Interviewer: The target is a DUF4158 domain-containing protein from Actinomycetes: MARTPLDLDELVEHWTLLKDEQGLVSGKRGATRLGFAVVLKFYTQYGRCPRNRAELPGEAVEFVARQVQVPASELDLYDWTGRTVEYLRA

The starting nanobody, numbered sequentially: QVQLVESGGGLVQPRGSLRLSCAASGFSSRYLLYSWYRQAPGKEREMVSTIIEARGFTNYSDSVKGRFTISRDNAKNTVYLHMNSLKPEDTAVYYCNAWLPGSTPWGQGTQVTVSS

Designer: All structures and binding effects here are computed, with no experimental confirmation.

Interviewer: How does a mutant with L33G, T50L and I52F fare?

Designer: Binder Leu33 rests on target Phe63 and Arg66, Ile52 on Phe63 and Gln67, while Thr50 grazes Arg66. Computed binding goes down sharply, and no reliable pose emerges. Glycine probably leaves a hollow, while the larger residues may crowd the interface.

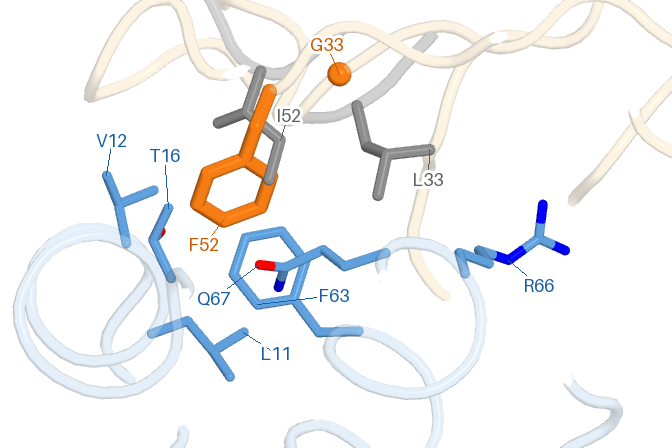
I52F and L33G near target Phe63, Arg66 and Gln67, overlaid on the earlier pose, with old side chains gray, new ones orange and target residues blue. These views use one predicted model apiece and draw its polar contacts as dashes; the text counts only contacts that most of the models share.

Interviewer: What about A54I, N59T and W99N?

Designer: Binder Ala54 brushes target Val12, Asn59 hydrogen-bonds to the Gln67 backbone, and Trp99 lies against Leu11, Glu62, Phe63 and Arg66. This mutant comes out far behind in the prediction, without a dependable pose. Losing tryptophan's broad ring is a likely cause.

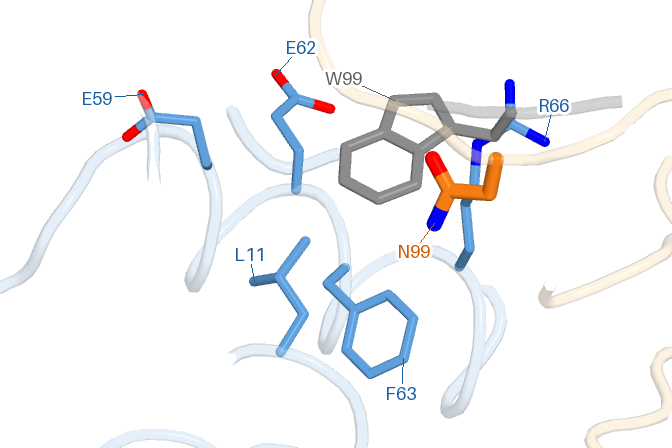
W99N beside target Leu11, Glu62, Phe63 and Arg66.

Interviewer: And L32A, L100S and T104E?

Designer: Binder Leu32 contacts target Leu8, Leu11 and Val12, Leu100 contacts Leu8, and Thr104 skims Arg66. The trio is predicted to boost binding and becomes the running best. Ala32 meets target Phe63, and Ser100 only grazes Leu8. Glu104 forms a salt bridge with target Arg66, which loses its hydrogen bond to binder Asn97. Binder Arg30 also gains packing on target Leu8 and a salt bridge to Asp9. The new charge pairs plausibly help, though no swap is tested alone.

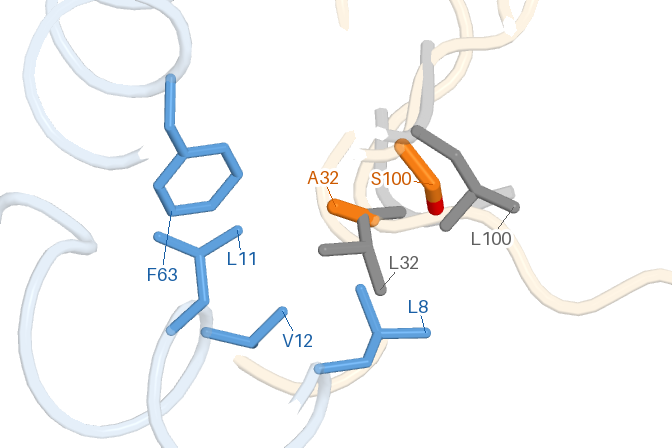
L32A and L100S with target Leu8, Leu11, Val12 and Phe63.

Interviewer: From there, Y31W, A32G and P101S?

Designer: Binder Tyr31 brushes target Leu8, Ala32 sits on Phe63, and Pro101 on Leu11 and Glu59. Computed binding goes down. Trp31 still only brushes Leu8, Gly32 loses Phe63, and Ser101 loses Leu11, suggesting a cost in nonpolar packing.

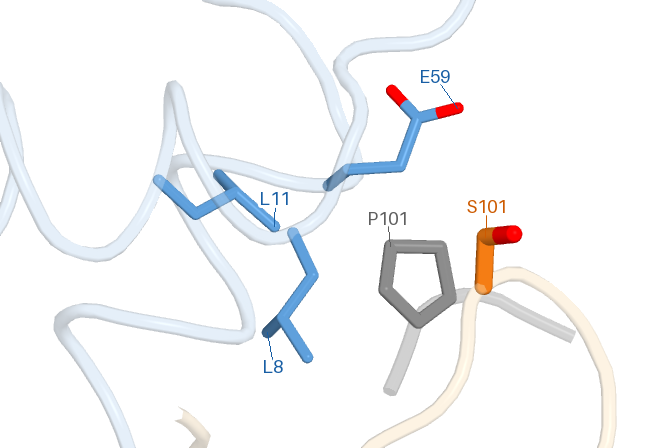
P101S near target Leu8, Leu11 and Glu59.

Interviewer: What happens with R30K, I52A and R55K?

Designer: Binder Arg30 engages target Leu8 and Asp9. Ile52 now touches Thr16, Phe63 and Gln67, and Arg55 touches Val12 and Thr16. This mutant comes out ahead in the prediction and takes over as the running best. Lys30 keeps both contacts, while Ala52 just skims target Thr16. Lys55 lies along target Thr16 and Leu18 and forms a salt bridge with Glu13, and binder Glu53 gains Val12. That bridge and some local repacking may outweigh the lost isoleucine contacts.

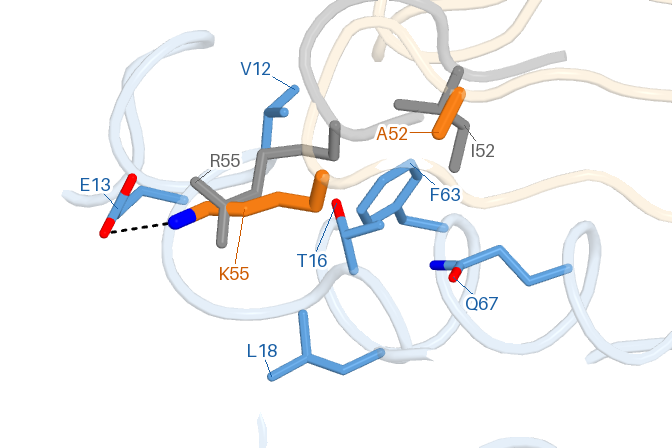
R55K and I52A with target Glu13, Thr16, Leu18 and Phe63.

Interviewer: Building on that, L33I, W99D and S100Y?

Designer: Binder Leu33 and Trp99 share target Phe63 and Arg66, while Ser100 grazes Leu8. By the model, this mutant is far less likely to bind, and its placement is uncertain. Aspartate probably cannot replace the ring, and would put negative charge near target Glu62.

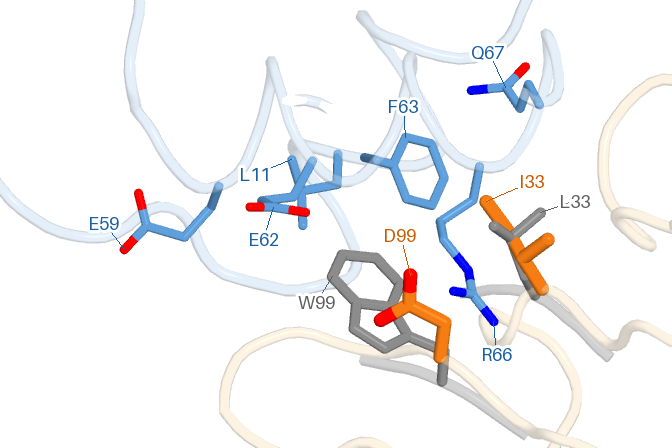
W99D and L33I near target Glu62, Phe63 and Arg66.

Interviewer: How about L33N, A54T and P101K?

Designer: Binder Leu33 leans on target Phe63 and Arg66, Ala54 skims Val12 and Thr16, and Pro101 meets Leu11 and Glu59. The swaps are predicted to be very damaging, leaving no convincing pose. Polar replacements may suit the target's hydrophobic side chains poorly.

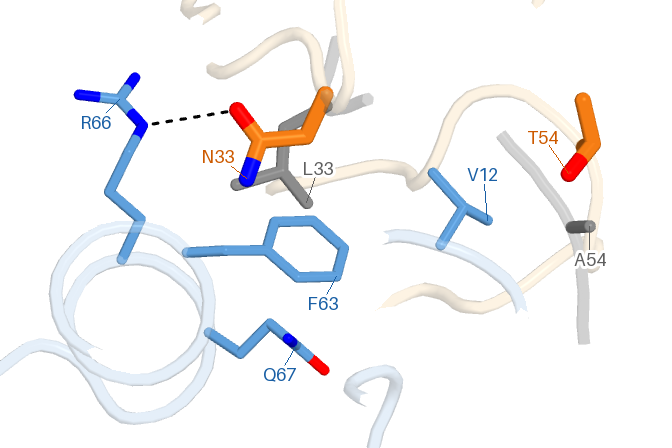
L33N and A54T near target Val12, Phe63 and Arg66.

Interviewer: Suppose the swaps are A32L, T58Y and N59R?

Designer: Binder Ala32 contacts target Phe63, Thr58 brushes Gln22, and Asn59 bonds to the Gln67 backbone. Computed binding goes down, and the nanobody docks differently. Leu32 now meets target Leu24 and Tyr87, Arg59 pairs with Glu86, and Tyr58 makes no lasting contact. The starting design accommodates Leu32, so its bulk alone is an unlikely explanation.

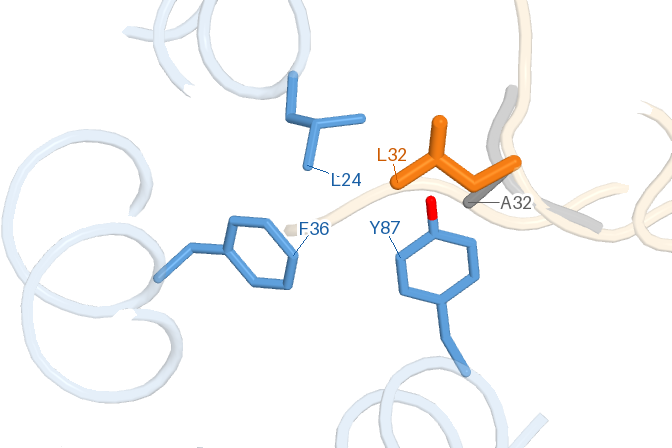
A32L with target Leu24, Phe36 and Tyr87, the old binder overlaid on the new pose.

Interviewer: What do Y31L, L33M and T58V do?

Designer: Binder Tyr31 and Thr58 lightly touch target Leu8 and Gln22 respectively, and Leu33 lies on Phe63 and Arg66. The set is predicted to diminish binding. The light contacts persist, and Met33 keeps leucine's partners while adding target Gln67. However, binder Asn59 loses its backbone hydrogen bond, which may explain the decline.

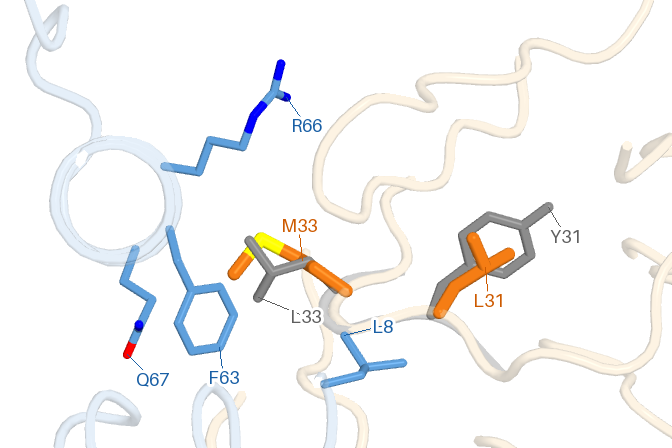
L33M and Y31L with target Leu8, Phe63, Arg66 and Gln67.

Interviewer: And Y31W, L33E and E53R?

Designer: Binder Tyr31 grazes target Leu8, Leu33 covers Phe63 and Arg66, and Glu53 rests on Val12. The mutant falls far behind in the prediction, with no trustworthy pose. Burying glutamate against target Phe63 is probably costly, even with Arg66 nearby.

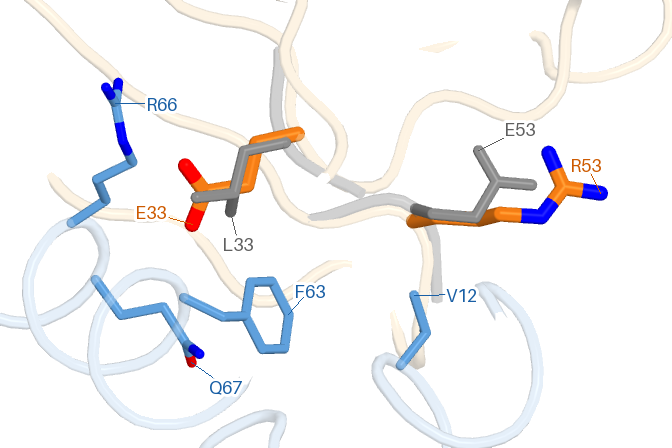
L33E and E53R near target Val12, Phe63 and Arg66, overlaid on the earlier pose.

Interviewer: Where do E53L, A54L and W99V lead?

Designer: Binder Glu53 contacts target Val12, Ala54 skims Val12 and Thr16, and Trp99 spans Leu11, Glu62, Phe63 and Arg66. Computed binding goes down steeply, and the pose is unresolved. Valine is hydrophobic but small, hinting that binder position 99 needs breadth too.

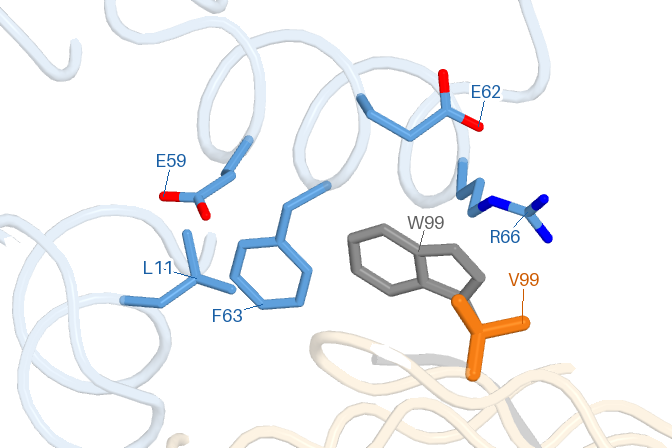
W99V near target Leu11, Glu62, Phe63 and Arg66, overlaid on the earlier pose.

Interviewer: What of Y31W, F57L and S100D?

Designer: Binder Tyr31 and Ser100 both brush target Leu8, while Phe57 nestles against Leu17, Gln22 and Gln67. The model finds this mutant much less likely to bind and cannot place it reliably. Leucine may cover less than the ring, and aspartate may be unwelcome beside target Leu8.

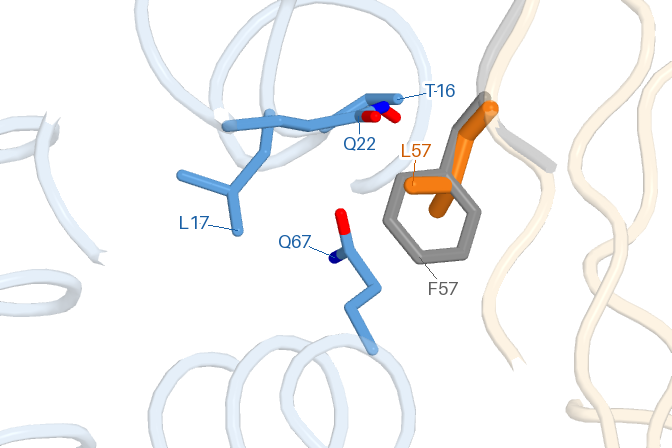
F57L with target Leu17, Gln22 and Gln67.

Interviewer: How do L33D, A54G and T58G compare?

Designer: Binder Leu33 presses on target Phe63 and Arg66, Ala54 grazes Val12 and Thr16, and Thr58 grazes Gln22. These swaps are predicted to diminish binding greatly, with no settled pose. Aspartate likely spoils hydrophobic packing, and two glycines could loosen CDR2.

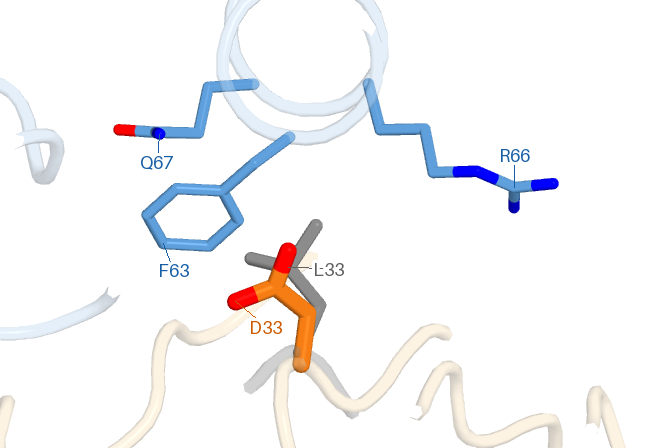
L33D near target Phe63, Arg66 and Gln67, overlaid on the earlier pose.

Interviewer: And Y31T, A32G and A54V?

Designer: Binder Tyr31 skims target Leu8, Ala32 sits against Phe63, and Ala54 brushes Val12 and Thr16. Computed binding goes down a long way. Thr31 still skims Leu8, Gly32 retains only faint contacts, and Val54 gains target Val12 as binder Glu53 loses it. Losing alanine's methyl at 32 may matter, but the contacts hardly explain so large a drop.

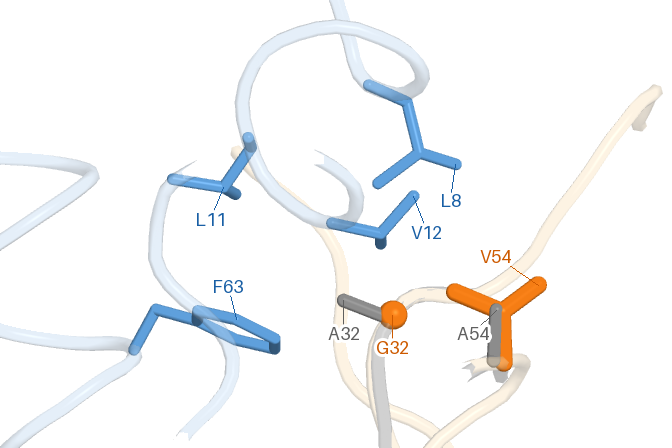
A32G and A54V with target Leu8, Val12 and Phe63.

Interviewer: What follows from Y31R, L33A and F57L?

Designer: Binder Tyr31 grazes target Leu8, Leu33 contacts Phe63 and Arg66, and Phe57 contacts Leu17, Gln22 and Gln67. The combination is predicted to be severely damaging and yields no credible pose. Shrinking two packing residues together probably leaves gaps.

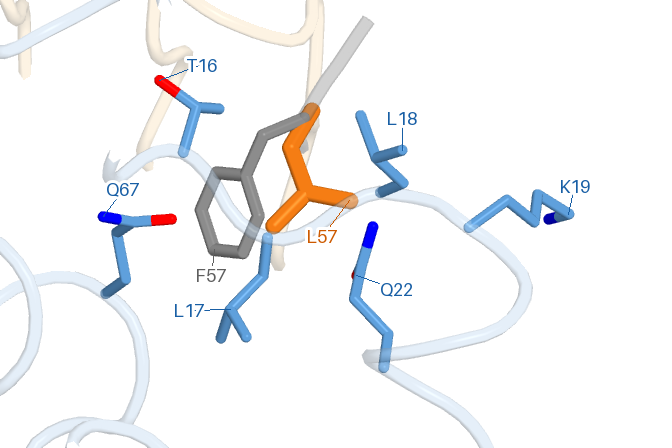
F57L near target Leu17, Gln22 and Gln67, overlaid on the earlier pose.

Interviewer: How about E53I, K55F and S100I?

Designer: Binder Glu53 touches target Val12 and Ser100 brushes Leu8. Lys55 lies along Thr16 and Leu18 and pairs with Glu13. This mutant comes out far behind in the prediction, lacking a firm pose. Phenylalanine cannot make that salt bridge, which may contribute.

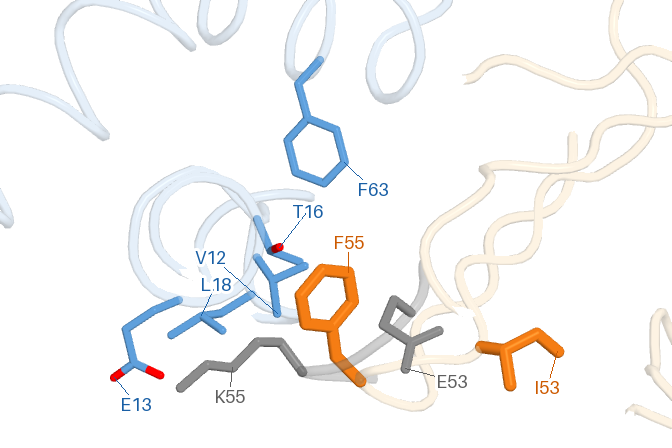
K55F and E53I with target Val12, Glu13, Thr16 and Leu18.

Interviewer: Which design is best overall?

Designer: The one carrying R30K, L32A, I52A, R55K, L100S and T104E. It comes out far ahead of the start in the prediction, with a confidently modeled interface: QVQLVESGGGLVQPRGSLRLSCAASGFSSKYALYSWYRQAPGKEREMVSTIAEAKGFTNYSDSVKGRFTISRDNAKNTVYLHMNSLKPEDTAVYYCNAWSPGSEPWGQGTQVTVSS

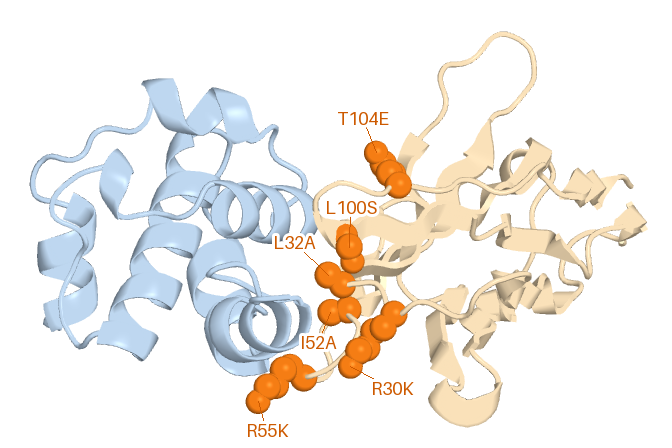
The final complex, target pale blue and binder pale orange, with side chains that differ from the start as orange spheres.

Interviewer: What does this target want from a binder?

Designer: The predictions favor a snug hydrophobic center with complementary charges around it. Binder Leu33 and Trp99 cover target Phe63 and Arg66, supported by a small Ala32 on Phe63 and by Pro101 on Leu11. An aromatic Phe57 and a hydrogen-bonding Asn59 hold the area around target Gln67. Binder Lys30 and Lys55 pair with target Asp9 and Glu13, and binder Glu104 with target Arg66.

The predictions argue against shrinking binder residues 57 or 99, putting small or polar side chains at 33, using glycine at 32, or giving up the charge at 55. Because the swaps come in threes, each position's individual role remains an inference.